A phenylalanine in a loop of the Rhodococcus cupin type-2 domain-containing protein is the most distinctive residue of the site considered here. Its ring follows a run of aliphatic and acidic residues and lies near a hydrophobic patch on the target's strands. The binder is a nanobody, and both chains are numbered sequentially, without an antibody scheme. All structures and binding effects described are computed estimates that await experimental confirmation.

Target sequence: MHGLDFETGRVEFDPLVDTGEFAPHHKGWIEHVTIECGELEIALEGHSYYLGEGDALYFESDVTHAFRNPGRVMTVAYIVMSGGRQLL

Starting design: EVQLVESGGGLVQPGGSLRLSCAASGGTEPITSWGWFRQAPGKEREFVAAIRLSDGDTAYADSVKGRFTISADNSKNTAYLQMNSLKPEDTAVYYCAKPSNPYGDDWGQGTLVTVSS

Structure prediction before any mutation:
């Protein structure tokens, strides 16, 4: 079944890890990030959003973005990615 | 098709030193950070050290602070772990890792360090 895609992953961000910038996804892609433990910096178009345990951020991922762990402990996050629907 | 290859492991007496290297090949993306991890027999893999290449900041597990030093040479896509004052408790397979796009890490195959008299 195509036309509605969800990708869910548990992601570990080790201390000081910097993913580097991701290329923008297609328009209509959305990322929903929830922090289980640790800290995460989410950089969107050069603006940084800092999340701690229990925080969440939802954003349209058709812009350049990066994830960074600014802390000294591992960060565990859950990331749900969903794309635009192609109903044919 | 990024490959990470660790080297420099071996048998060393307590109090000795080893220097581990991790070389990356096959990738086209800039490396932004490195991590070192270890796994002793029967234990979970644990964090050892990390370096963020944008500013050179480093982090260490408490058990290795003051004894281990992480560094990197960007011109060679290589990370290093200088291990001094080695203890039997440092015996493990050591792994390097770097971020992979879009998520997760690329891992090496590991190099065995044995600290024993």
């Amino acid at each position: 079944m195509h036309g509605l895609d969800f990708e869910t992953g548990r992601v570990e961000f080790d201390p000081l890890v910097d993913t580097g910038e991701f290329a923008p996804h297609h328009k209509g892609w959305i990322e929903h990030v929830t922090i289980e433990c640790g800290e995460l910096e989410i950089a969107l178009e050069g603006h940084s959003y800092y999340l701690g345990e229990g925080d969440a951020l939802y954003f349209e991922s058709d812009v350049t973005h990066a994830f960074r762990n600014p802390g000294r402990v591992m960060t565990v996050a859950y990331i749900v990615m969903s794309g635009g629907r192609q109903l044919l | 098709e990024v490959q990470l290859v660790e080297s420099g492991g071996g048998l060393v007496q307590p109090g000795g030193s080893l220097r581990l290297s991790c070389a990356a090949s096959g990738g086209t993306e800039p490396i932004t950070s490195w991590g070192w991890f270890r796994q002793a027999p029967g234990k979970e893999r644990e964090f050892v050290a990390a370096i963020r290449l944008s500013d050179g900041d480093t982090a260490y597990a408490d058990s290795v602070k003051g004894r281990f030093t992480i560094s990197a040479d960007n011109s060679k896509n290589t990370a290093y772990l200088q291990m001094n004052s080695l203890k039997p408790e440092d015996t493990a397979v050591y792994y390097c890792a770097k971020p992979s796009n879009p998520y997760g890490d690329d891992w090496g195959q590991g190099t065995l360090v044995t600290v024993s008299s």

In the starting model, CDR1 meets target V17 and D18, CDR2 meets L16 and R72, and the binder's framework residues F37 and F47 rest against target D14 and P15. CDR3 reaches across the loop to target F22 and the strands. Each candidate is made from, and compared with, the best design so far, called the working design.

The first candidate carries N101->G in CDR3, where the asparagine only grazes target E21 and F22. The predicted interaction with the target benefits, and the mutation is kept. The glycine lightly brushes target T19, while binder P102 gains contact with target F67 and binder Y103 leaves F22. Shedding a polar side chain that does little may let CDR3 settle differently.

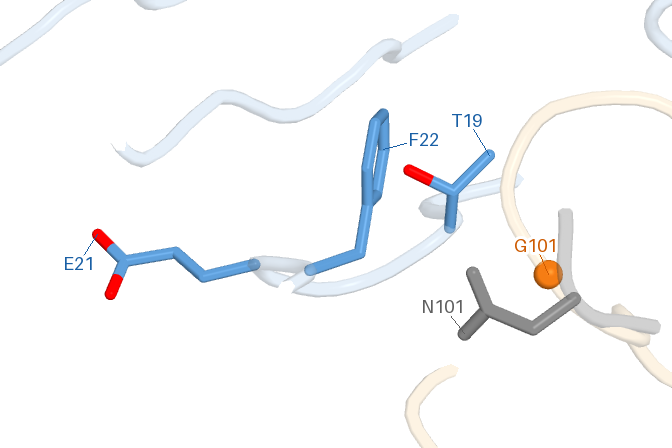
N101->G beside target T19, E21 and F22, with the old side chain in gray, the new one in orange and target residues in blue. The close-ups each come from a single predicted structure, whose polar contacts are dashed; the text counts only contacts that most of the models share.

T32->S + S33->R alters two CDR1 residues that hydrogen-bond to the backbone of target D18, with T32 also touching target D18 and G20, and S33 touching V17. Due to this pair, the modelled interaction is severely undermined. No reliable bound arrangement emerges. Arginine may be too large for the serine's place, although the two effects cannot be separated.

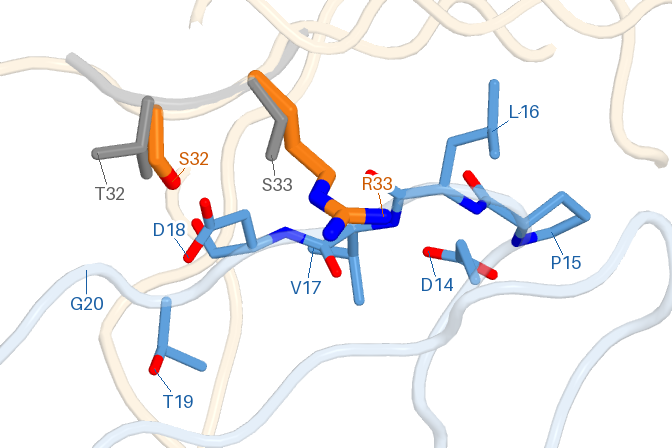
T32->S + S33->R laid onto the earlier design's pose, along target D14 to G20.

T32->I replaces the same threonine, with its hydrogen bond to target D18, by a branched hydrocarbon. Predicted binding is worse than that of the working design. Isoleucine still lies against target D18 and G20 but loses the hydrogen bond, which suggests that the hydroxyl supplies something packing alone does not.

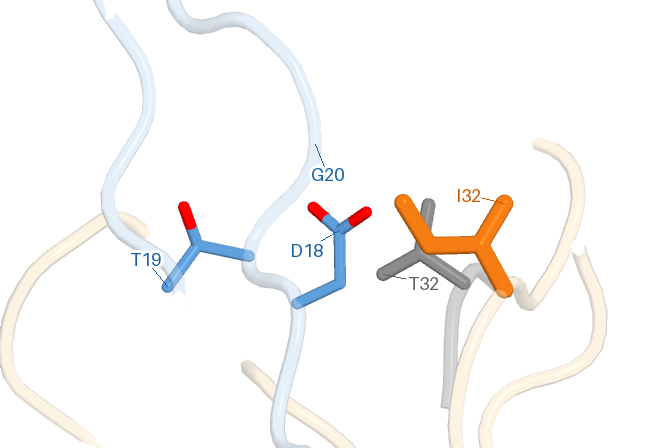
T32->I next to target D18, T19 and G20.

G101->E puts an acid where the glycine just reaches target T19. The computed interaction between the target and this variant suffers. Glutamate contacts target F22, but binder P102 loses both F22 and F67. A carboxylate is probably a poor partner for an aromatic ring on an already acidic loop.

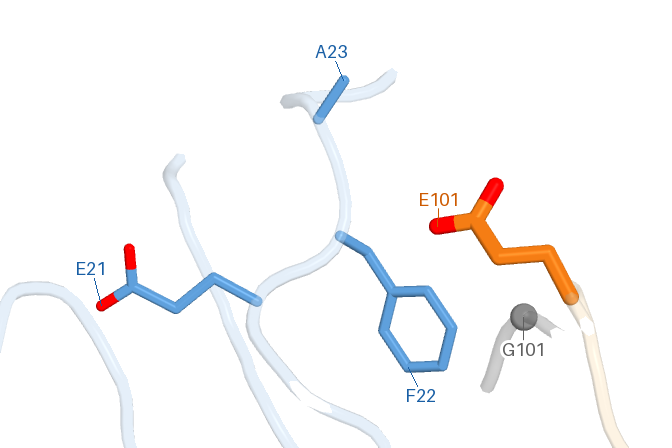
G101->E with target E21, F22 and A23.

S33->G + G101->V removes the serine that touches target V17 and bonds to D18, and enlarges the glycine near target T19. These mutations are predicted to undermine the interaction greatly. The binder cannot be placed with confidence. Loss of the serine's hydrogen bond is a plausible cause, but this candidate isolates neither mutation.

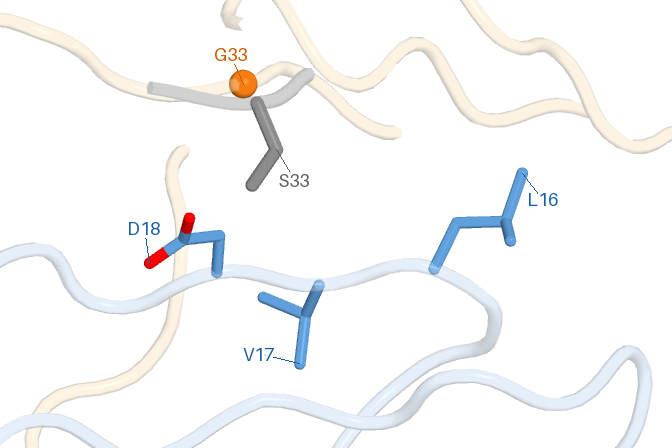
S33->G facing target L16, V17 and D18.

P99->G takes away a CDR3 ring that rests on target V17 and T19. Binding is expected to fall below that of the working design. Glycine only skims target V17 and D18, and contacts further along shift: binder P102 takes over target V11 and I79 from Y103, which picks up F22. Proline likely provides both a packing surface and a restraint on the loop.

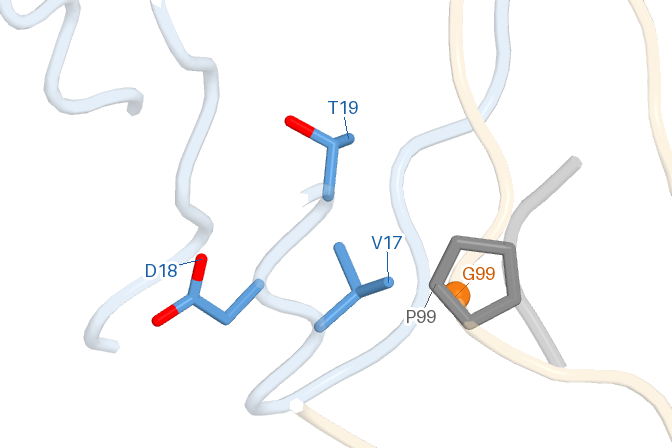
P99->G against target V17, D18 and T19.

In CDR2, A59->N changes a small side chain lying against target L16. The modelled interaction suffers heavily. With no dependable complex to inspect, the reason is tentative, but a polar amide seems ill suited to covering a leucine.

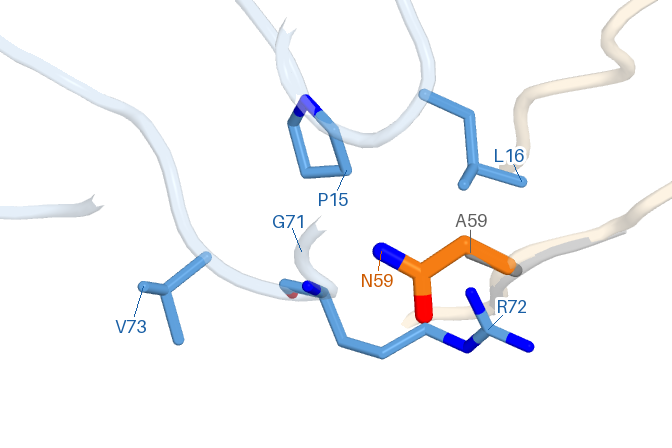
A59->N laid onto the earlier design's pose, near target P15, L16 and R72.

Y103->S shortens the CDR3 tyrosine that lies on target V11, F67, I79 and M81 and hydrogen-bonds to E31. Owing to this mutation, the predicted interaction is weakened. Serine makes no lasting contact, and binder P102 also loses target F67. Such a short side chain apparently cannot reach the hydrophobic patch on the strands.

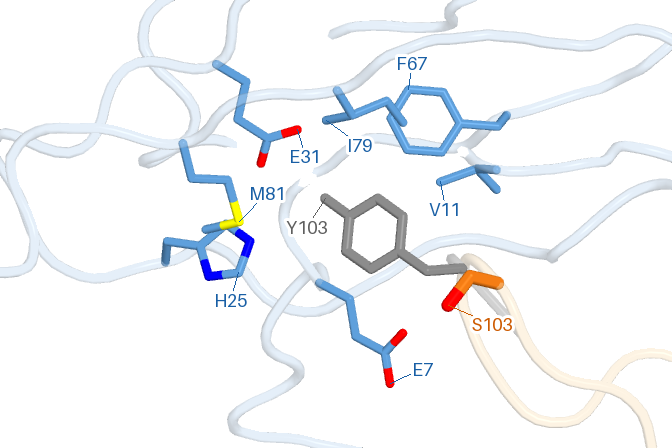
Y103->S with target residues including V11, E31, F67, I79 and M81.

Y103->E exchanges the same tyrosine, spanning that patch and target E31, for a flexible acid. Computed binding is poorer than that of the working design. Glutamate likewise finds no stable partner. Its extra length over serine is presumably of little use, since burying a charge among hydrophobic residues and beside another acid is costly.

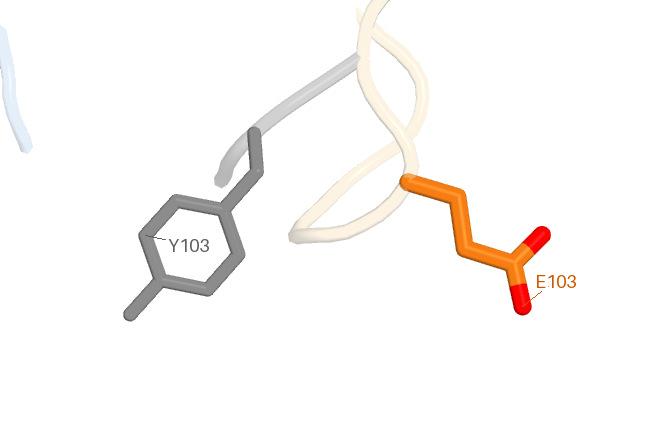
Y103->E with the old binder laid onto the new pose and no target residue close enough to draw.

E29->R + D105->N replaces two binder acids: E29 in CDR1 has no persistent contact, and D105 in CDR3 sits close to the like charge of target D14. The predicted interaction benefits, and both mutations enter the working design. R29 hydrogen-bonds to the backbone of target T19 and E21 and leans on F22, while N105 hydrogen-bonds to D14. The new CDR1 contacts and the relief of charge repulsion could each help on this acidic surface, in unknown shares.

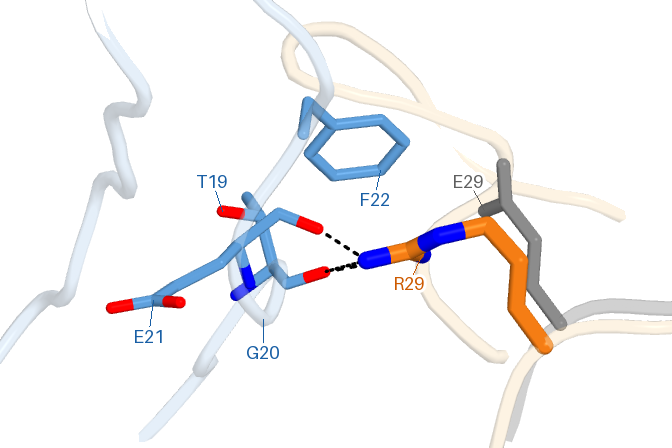
E29->R alongside target T19, G20, E21 and F22.

A59->L + P99->F enlarges the alanine touching target L16 and R72 and the proline touching V17 and T19. Due to these mutations, the modelled interaction is undermined. L59 adds target P15, and F99 lies on D14 and V17. Other contacts appear, including a bond from binder T32 to the backbone of target G20, but binder P102 loses target F22, and Y103 loses V11 and I79. The disturbance of CDR3 may outweigh the additions, though neither mutation can be singled out.

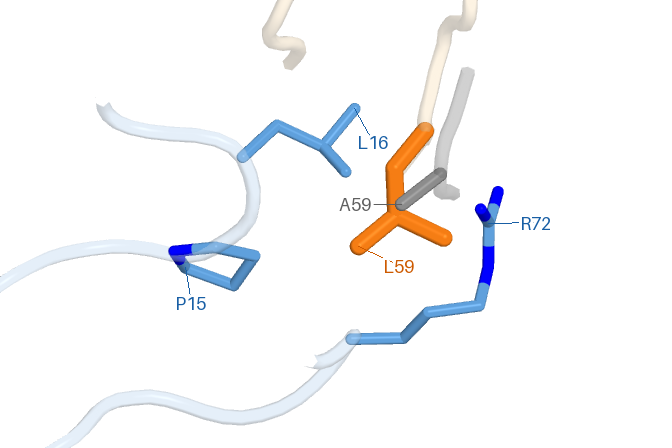
A59->L among target P15, L16 and R72.

G104->S adds a hydroxyl side chain at a CDR3 position with no regular target contact. Predicted binding is about on par with that of the working design, which retains its glycine. Serine also stays clear of the target, probably explaining the tolerance, and a new contact between binder Y103 and target F13 brings no evident advantage.

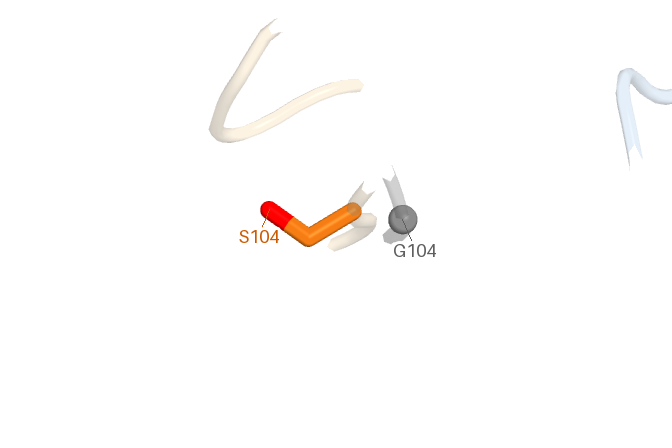
G104->S, with no target residue near enough to be shown.

G101->V, now alone, changes a glycine that lightly touches target T19 and F22. The computed interaction with the target benefits, and the valine is carried forward. It packs against target F22, while binder P99 gains D18 and Y103 gains F13. In exchange, binder R29, P102 and Y103 lose target F22, F67 and M81, respectively. A compact hydrophobic group plausibly suits the ring better than asparagine or glutamate does. The result also casts suspicion on S33->G in the earlier pair, although the background has since changed.

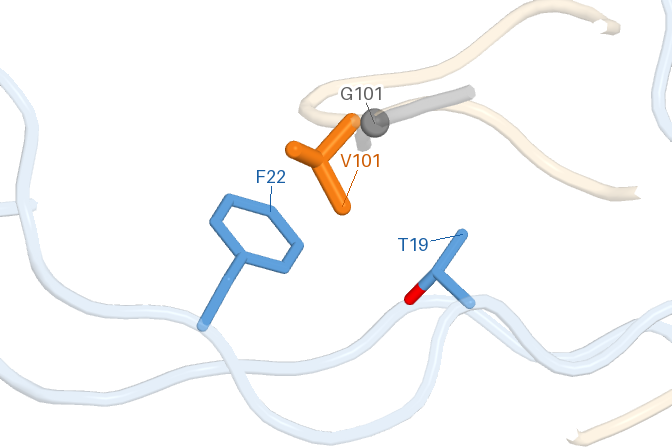
G101->V beside target T19 and F22.

S33->P substitutes the serine that contacts target V17 and bonds to the backbone of D18. With this mutation, the predicted interaction is badly undermined. No credible placement is found. Proline has neither a hydroxyl nor a backbone NH to donate, and it may distort the local chain. Every candidate lacking this serine fares similarly, consistent with a need for a small hydrogen-bond donor.

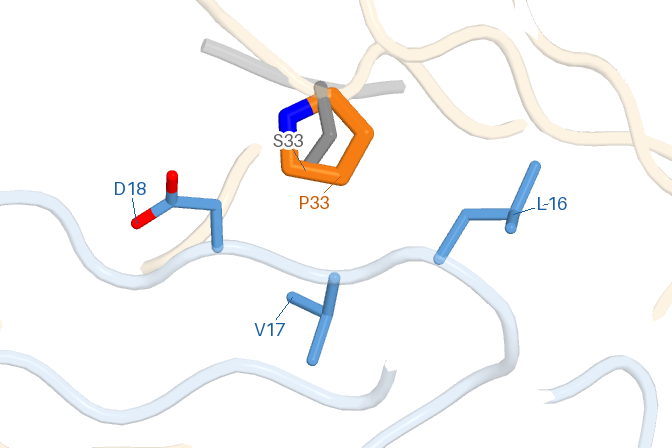
S33->P opposite target L16, V17 and D18.

V101->F + Y103->I alters the valine on target F22 and the tyrosine on V11, F13, F67 and I79. Binding is expected to be far worse than that of the working design. F101 still touches F22, while I103 meets V11, F22 and F67 but not F13 or I79. Poorer coverage of the strands or crowding at position 101 could contribute, but these modest contact changes do not fully explain so large a decline.

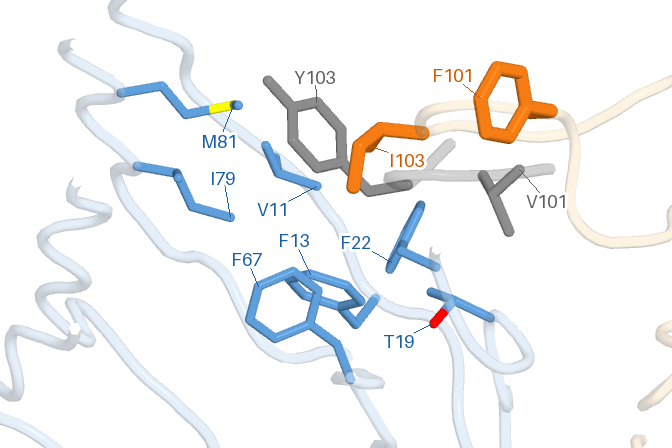
V101->F + Y103->I with target residues including V11, F13, F22, F67 and I79.

R29->G removes the arginine that bonds to the backbone of target T19 and E21. The modelled interaction between the target and this variant suffers. Glycine holds no contact in its place. Because binder N105 is unchanged, the comparison supports a contribution from the arginine itself, probably through its hydrogen bonds and positive charge.

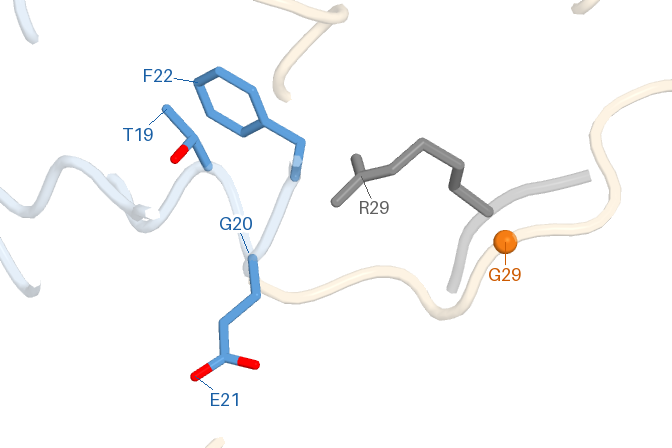
R29->G near target T19, G20, E21 and F22.

A50->F + D57->Y brings two aromatic rings into CDR2, where A50 grazes target P15 and L16, and D57 touches L16 and forms a salt bridge with R72. Due to the pair, the computed interaction is sharply weakened. The model yields no trustworthy complex. Crowding against the target loop and loss of the salt bridge are both possible causes.

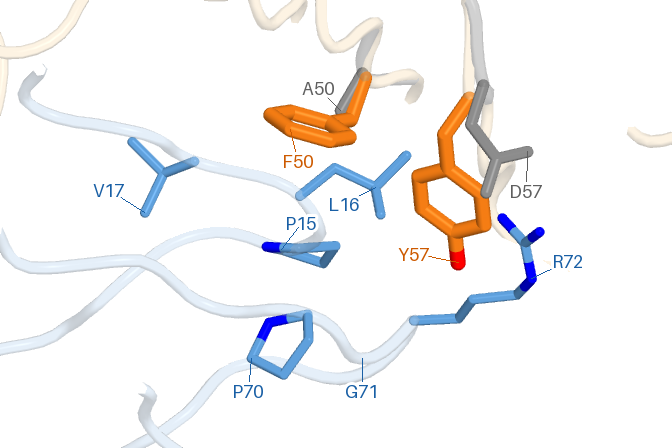
A50->F + D57->Y laid onto the earlier design's pose, around target P15, L16 and R72.

The best design overall differs from the start by E29->R + N101->V + D105->N, with the valine reached by way of glycine. It is predicted to bind far better than the starting design, and its interface is modelled with confidence.

Final design: EVQLVESGGGLVQPGGSLRLSCAASGGTRPITSWGWFRQAPGKEREFVAAIRLSDGDTAYADSVKGRFTISADNSKNTAYLQMNSLKPEDTAVYYCAKPSVPYGNDWGQGTLVTVSS

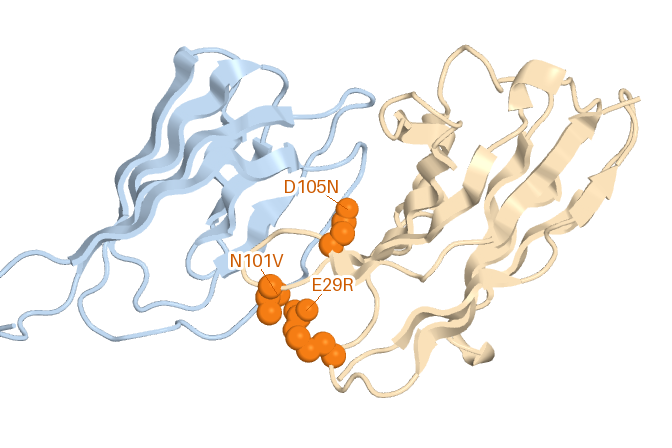
The whole final complex, with the target in pale blue, the binder in pale orange and the side chains that differ from the start as orange spheres.

The predictions favor a binder that hydrogen-bonds to the backbone of the target's acidic loop and covers the hydrophobic surface beside it. Small hydroxyl residues at binder positions 32 and 33 engage target D18, and an arginine at 29 reaches T19 and E21. In CDR3, the preferred residues are a proline at 99 over target V17 to T19, a compact hydrophobic residue at 101 joining P102 against target F22, and a tyrosine at 103 on V11, F13, F67 and I79. A neutral amide at 105 fits target D14, although it is never tested alone. In CDR2, the favored design keeps alanines at 50 and 59 near target L16 and an aspartate at 57 paired with R72.

The same predictions argue against acids at binder positions 101 and 103, a polar amide at 59, and removal of the CDR1 hydroxyls, the proline at 99 or the ring at 103. Added bulk in CDR2 is also disfavored, though the evidence for large side chains comes only from paired mutations.